The target is a DUF7344 domain-containing protein from Natrialbaceae, possibly a single domain of it: MDHNDCNSDGSATEAECYFTNLEGSLSTDAILELLTHPYRRAILQYLIDASDETATIDGVTTHLVDRESRQSDDRSDRDRLEIAIIHIHLPMLSEKGIVEYDVRSREIRYRRHEGLEALLGCLRALDST

The starting design is a minibinder of 63 residues: PYYIYRKGNEAMYFEDGGYYIEVYDEKNDKRYVFFIKEKDPDDAAYKFFKYIYPEFRKKYGIN

Modelled complex:
Amino acid sequence: MDHNDCNSDGSATEAECYFTNLEGSLSTDAILELLTHPYRRAILQYLIDASDETATIDGVTTHLVDRESRQSDDRSDRDRLEIAIIHIHLPMLSEKGIVEYDVRSREIRYRRHEGLEALLGCLRALDST
Amino acid sequence: PYYIYRKGNEAMYFEDGGYYIEVYDEKNDKRYVFFIKEKDPDDAAYKFFKYIYPEFRKKYGIN
Repeated sequence: MDHNDCNSDGSATEAECYFTNLEGSLSTDAILELLTHPYRRAILQYLIDASDETATIDGVTTHLVDRESRQSDDRSDRDRLEIAIIHIHLPMLSEKGIVEYDVRSREIRYRRHEGLEALLGCLRALDST
Repeated sequence: PYYIYRKGNEAMYFEDGGYYIEVYDEKNDKRYVFFIKEKDPDDAAYKFFKYIYPEFRKKYGIN
């Protein structure tokens, strides 16, 4: 009995997707806050590029390891990135409704957000200039 | 206090020169607060979730 149904936010769970479609806009400041950290930008780009809008925590962690070290076999670096993903960055994204994730199944579901994707694209374009 | 996030059963915020990490044990309806003296939130989370929290969970039967 060590499990929780992590979506106990007091709303009817089947209706959540419907309500987020009606009220899904984030403030500009909230979006900018999410995009300030390079790990969150990398996580989001990985999820945006996924064809089915889902990923695993292991897949995201591997992606960040590859971007961060390019050659490291250091397991403590991977553990550190995974902990930051699970306990800092995914919770921040989830708090704003951009992702849903389940630490037992280790699955992440991205909830498309047009404003966030537009700003992320602008940031990528800015970096290339 | 400046919260990094407050979501679900976890919260993390900076105060007193370090990070407070709160975890809520739904089974026993208890909230635990830990202080990690690190200025970098990634370092604080690593120290806590890798080394401290697993031993605490075993000792108090928290799953």

The site is largely helical. The binder's first strand lies against target His87, Pro91, Met92, Ser94 and Glu95, and Glu10 of its second strand hydrogen-bonds to that same histidine. Its first helix covers target Ile83 and Ile88, while binder Asp43 and Lys50 form salt bridges with target Arg80 and Asp79, respectively.

All structures and binding effects described here are computed predictions, not laboratory measurements. Each candidate is made by mutating the best binder so far, the incumbent, and is compared with it.

Once Asp42→Pro is in the sequence, predicted affinity is about the same. The aspartate, in the binder's first helix, only grazes target His37, Tyr39, Arg80, Ala84, Ile88 and His89. Proline rests its nonpolar ring against Ile88, but this brings no evident advantage, and the starting design remains the incumbent.

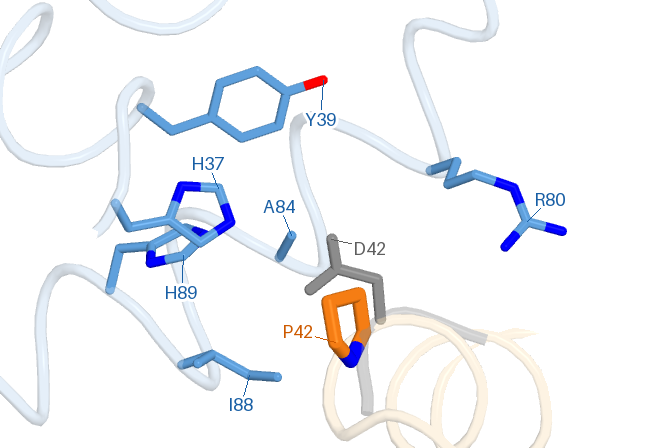
Asp42→Pro, with the old side chain in gray, the new one in orange, and target His37, Tyr39, Arg80, Ala84, Ile88 and His89 in blue. Here and below, any dashes link polar atoms that lie close in one sampled model; the text follows the consensus of the predictions, so the two can differ.

Tyr5→Phe is predicted to be binding-neutral. On the first strand, tyrosine hydrogen-bonds to the backbone of target His87 and lies against His87, Pro91 and Met92. Phenylalanine lacks the hydroxyl for that bond but keeps the packing and adds target Ile88, while binder Tyr2 gains a hydrogen bond to target Glu33. The lost bond seems either minor or compensated.

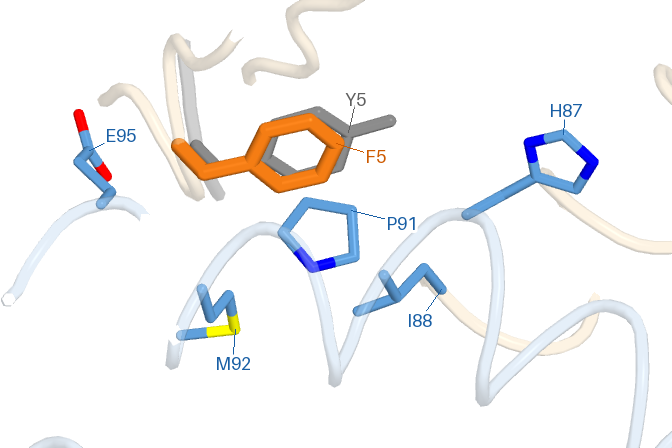
Tyr5→Phe beside target His87, Ile88, Pro91 and Met92.

The Phe49→Leu candidate looks, as modelled, like a far worse binder than the incumbent. Phenylalanine reaches from the first helix to target Ile83 and His87, whereas leucine cannot be placed with confidence. Both are hydrophobic, so the result suggests that the size or flat face of the ring matters here.

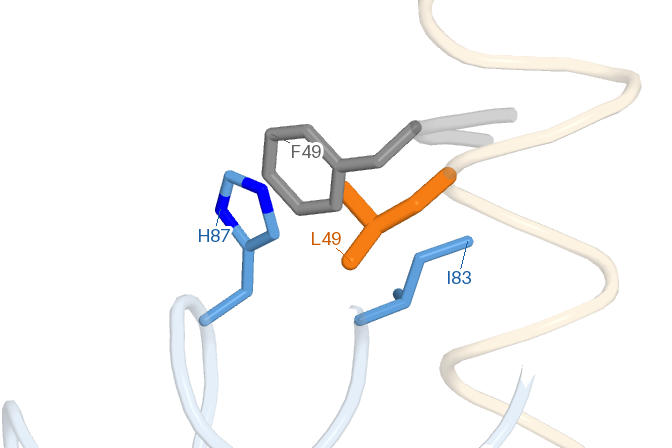
Phe49→Leu with target Ile83 and His87.

For Arg6→His + Tyr46→Thr, the prediction is probably no real difference in affinity. Binder position 6 bonds to target Glu95 through its backbone, which histidine can also do. Tyr46 leans on target Asp79, Arg80 and Ile83, while the shorter threonine only brushes the last two. Binder Tyr5 also stops packing against target His87, and binder Glu10 loses its hydrogen bond there. The contacts do not explain why these losses cost so little.

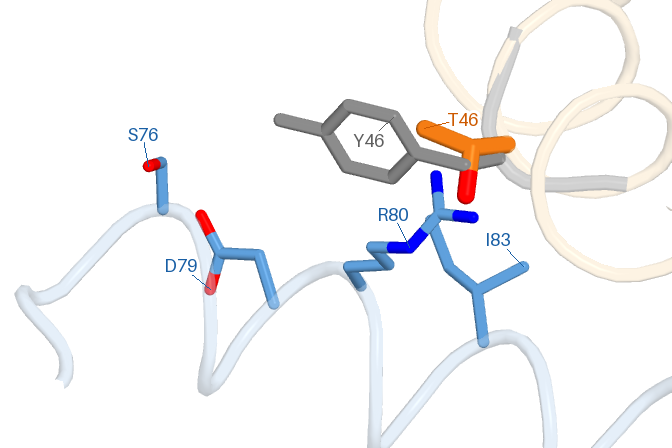
Tyr46→Thr near target Ser76, Asp79, Arg80 and Ile83.

With Lys7→Tyr, the binder is predicted to hold the target far more tightly. Lysine on the first strand touches target Ser94 and Glu95; tyrosine keeps both and extends to Pro91. A broad, rigid ring plausibly covers this helical surface better than a flexible chain does. Although binder Phe49 loses touch with target Ile83, this candidate becomes the incumbent.

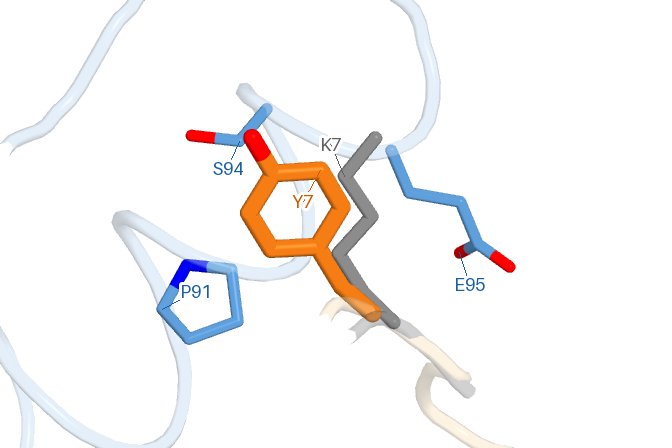
Lys7→Tyr against target Pro91, Ser94 and Glu95.

When Phe49→Tyr is applied, binding is expected to weaken. The incumbent's phenylalanine contacts target His87, and tyrosine contacts both His87 and Ile83, so the contacts do not account for the decline. The added hydroxyl may be awkward to accommodate in this particular design. The mutation is set aside.

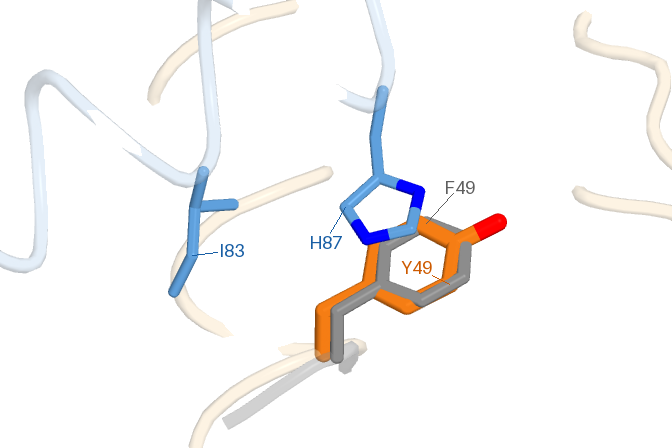
Phe49→Tyr with target Ile83 and His87.

Once Tyr2→Phe is in place, computed affinity is essentially unchanged. Removing the hydroxyl ends a hydrogen bond to target Glu33 and leaves this first-strand position without a steady partner. That bond, which the starting design lacks, appears to contribute little.

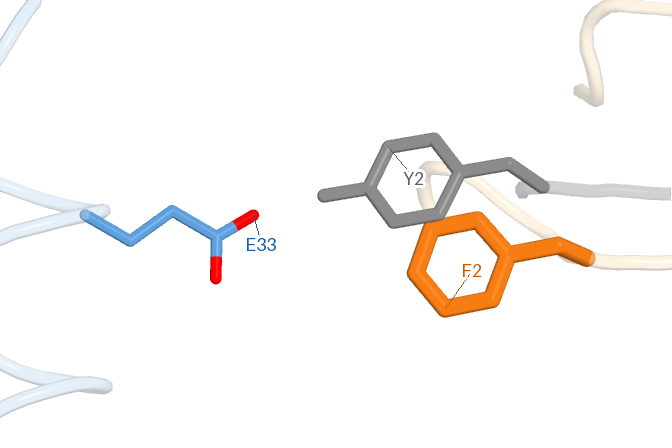
Tyr2→Phe and target Glu33.

Ile4→Val is binding-neutral in the prediction. Both side chains are β-branched, which suits a strand, and both meet target Met92. Isoleucine's extra carbon seems unnecessary for that contact, but with no gain the incumbent stands.

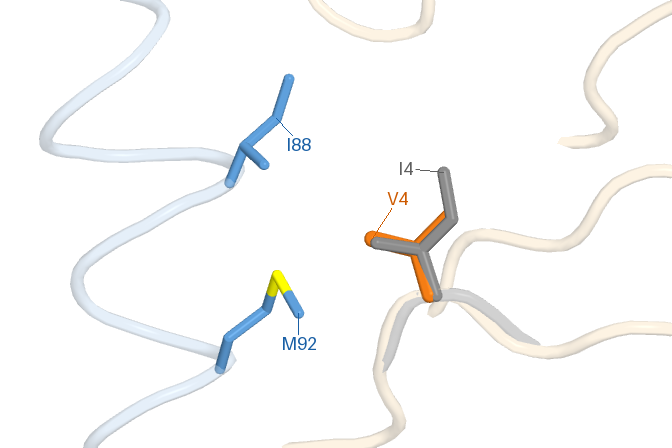
Ile4→Val near target Ile88 and Met92.

The Asp42→Glu candidate looks like a better binder than the incumbent in the prediction. Aspartate here rests only on target Ala84. Glutamate, with the same charge and one more methylene, also reaches target Ile88 and hydrogen-bonds to His89, and binder Phe49 regains target Ile83. The longer reach is a plausible source of the gain, and Glu42 is carried forward alongside Tyr7.

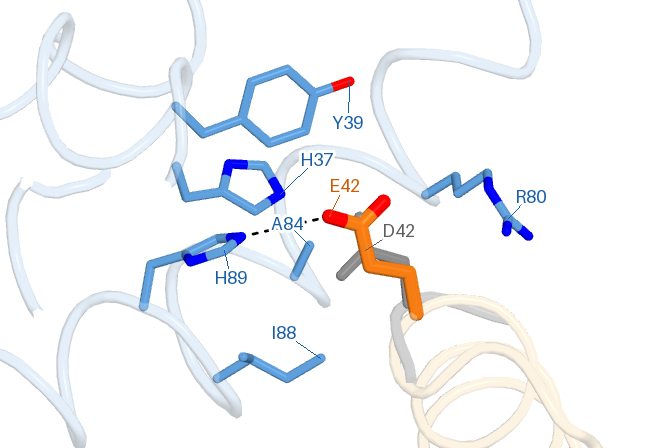
Asp42→Glu among target His37, Tyr39, Arg80, Ala84, Ile88 and His89.

The computed verdict on Ala45→Glu is a probable large loss of affinity. Alanine in the first helix sits against target Ile88. Glutamate still touches it, but the binder shifts. Its helix makes new contacts with target Asp79, Ile88 and His87, through Tyr46, Phe49 and Tyr53 respectively. On its strand, however, Ile4 leaves target Met92, Tyr5 leaves target Pro91, and Arg6 loses its backbone bond to target Glu95. A larger, charged group apparently cannot fit this nonpolar spot without dislodging the strand.

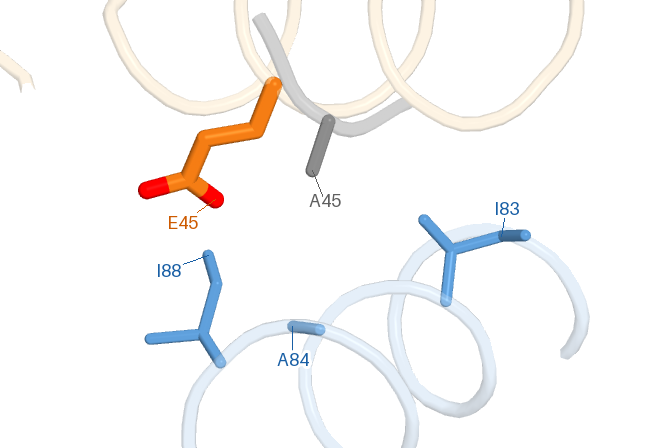
Ala45→Glu facing target Ile83, Ala84 and Ile88.

With Ile4→Val + Phe49→Tyr, the binder is modelled as binding more tightly. Valine keeps the contact with target Met92, tyrosine keeps those with target Ile83 and His87, and Met12 on the binder's second strand now meets target Ile88. Singly, the first mutation is neutral and the second unfavorable, but those candidates lack Glu42. The gain may therefore depend on the pairing or on the changed background, and neither mutation can claim it alone. Both enter the incumbent.

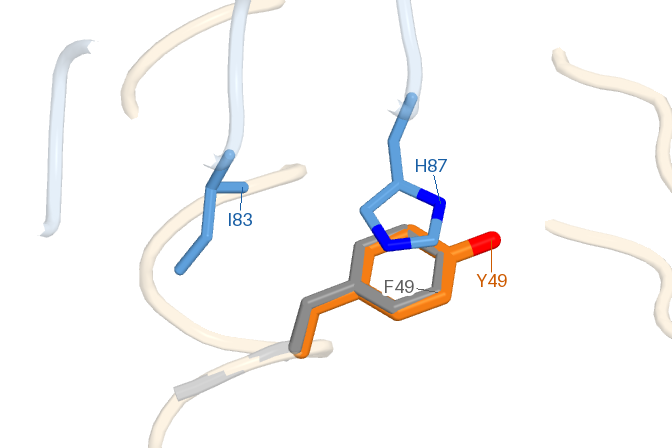
Phe49→Tyr, one mutation of the pair, with target Ile83 and His87.

When Gly8→Lys + Pro41→Met is applied, predicted binding persists about unchanged. Loop residue Gly8 has no steady target partner, and lysine merely skims target Tyr101. In the helix, methionine turns proline's glancing contact with target Ile88 into fuller packing. Meanwhile binder Glu42 loses Ile88, along with the hydrogen bond to target His37 and the contact with target Tyr39 that it has in the incumbent. Gains and losses may cancel, and neither mutation is kept.

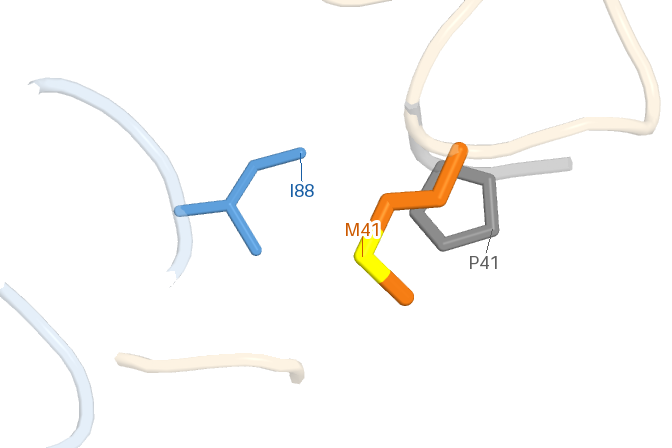
Pro41→Met beside target Ile88.

Once Tyr5→His is in the sequence, affinity is expected to stay much the same. The smaller ring preserves the hydrogen bond to the backbone of target His87 and the contacts with Pro91 and Met92, though it no longer lies against His87. Binder Tyr46 gains a hydrogen bond to target Asp77. Position 5 thus seems to accept several kinds of aromatic ring.

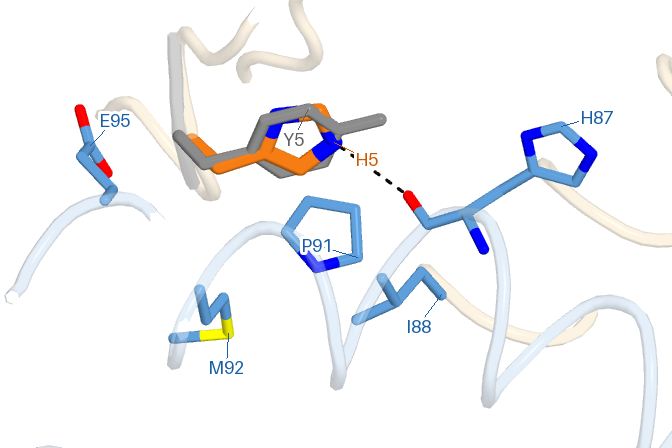
Tyr5→His beside target His87, Ile88, Pro91 and Met92.

Gly8→Lys alone is computed to be binding-neutral. Neither residue holds a lasting contact with the target from this loop. Elsewhere, binder Tyr5 loses its packing and Glu10 its hydrogen bond with target His87, and binder Glu42 parts from target Tyr39, which suggests that these contacts are not decisive.

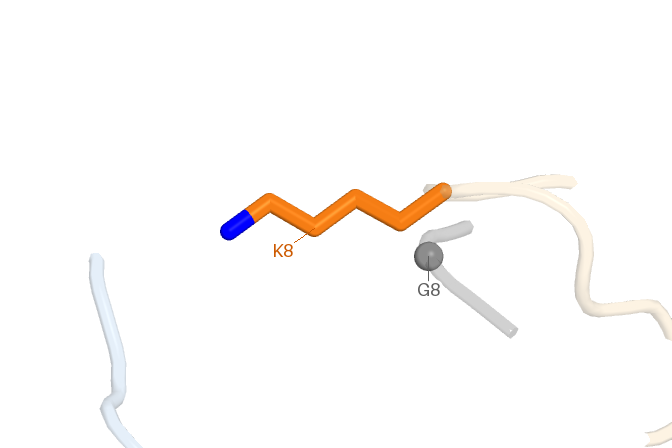
Gly8→Lys, with no target residue close enough to be drawn.

As modelled, the Ala11→Gly candidate looks like neither a better nor a worse binder than the incumbent. This second-strand position has no consistent target contact with or without its methyl group. Binder Asp40 and Glu42 both gain salt bridges to target Arg80, to no evident benefit, and alanine stays.

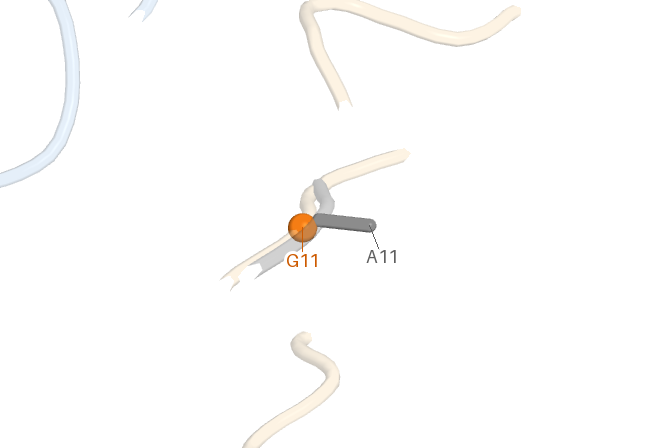
Ala11→Gly, with the old binder laid onto the new pose and no target residue near enough to show.

For Tyr49→Asn, the prediction points to a large loss of affinity. Asparagine touches target Ile83 and His87, as tyrosine does, and even adds a hydrogen bond to His87. Binder Tyr7 gains target Tyr101, while binder Met12 loses target Ile88. Taken with the leucine result, this suggests that a smaller side chain cannot replace the broad surface of an aromatic ring, even with the same partners.

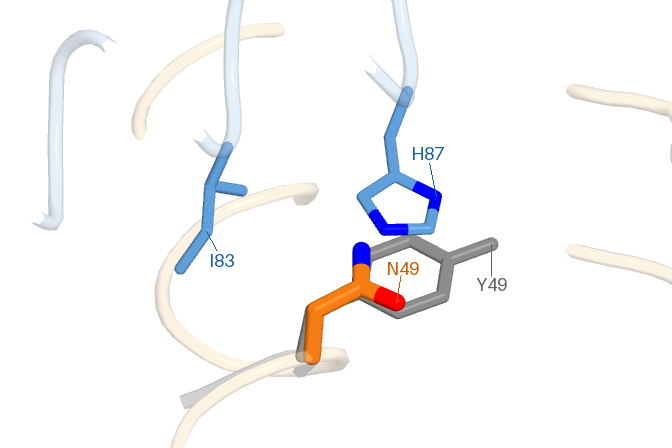
Tyr49→Asn with target Ile83 and His87.

With Arg6→Asp + Glu42→Ser, the design is predicted to bind much like the incumbent. The backbone bond from binder position 6 to target Glu95 survives the charge reversal. Serine gives up glutamate's hydrogen bonds to target His37 and His89 and its packing against Tyr39, Ala84 and Ile88, and only grazes Arg80, Ala84 and Ile88. The contacts do not explain this tolerance, and the effects of the two mutations cannot be separated. Neither is adopted.

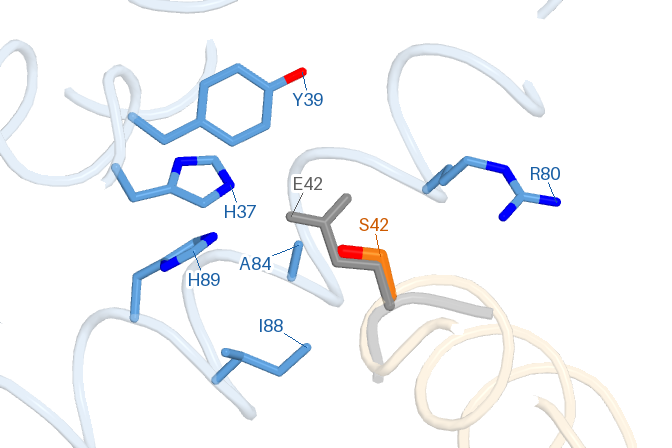
Glu42→Ser among target His37, Tyr39, Arg80, Ala84, Ile88 and His89.

The best design overall carries Ile4→Val + Lys7→Tyr + Asp42→Glu + Phe49→Tyr. It is predicted to bind far better than the starting design, through a confidently modelled interface. Its sequence is: PYYVYRYGNEAMYFEDGGYYIEVYDEKNDKRYVFFIKEKDPEDAAYKFYKYIYPEFRKKYGIN

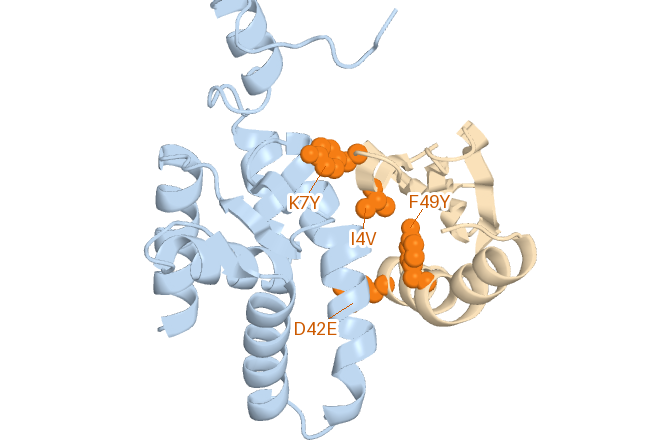
The whole final complex, with the target in pale blue, the binder in pale orange, and side chains that differ from the start as orange spheres.

Against this target, the predictions favor a binder that keeps a strand and a helix seated together. On the strand, they favor tyrosine at position 7 over target Ser94 and Glu95, an aromatic ring at 5 against target Pro91 and Met92, and a branched hydrophobic residue at 4. Position 6 bonds through its backbone and appears tolerant, while the mutations tried at 2, 8 and 11 make little difference.

On the helix, they favor a small residue at 45 against target Ile88 and an aromatic ring at 49 against target Ile83 and His87, with the choice of phenylalanine or tyrosine depending on the surrounding sequence. Glutamate is preferred to aspartate at 42, although serine is tolerated alongside Arg6→Asp. Binder Glu10, Met12, Asp43, Tyr46 and Lys50 complete the interface, but none is tested alone. The changes to avoid are a larger, charged residue at 45 and loss of the ring at 49, both of which sharply lower predicted binding even when new hydrogen bonds appear.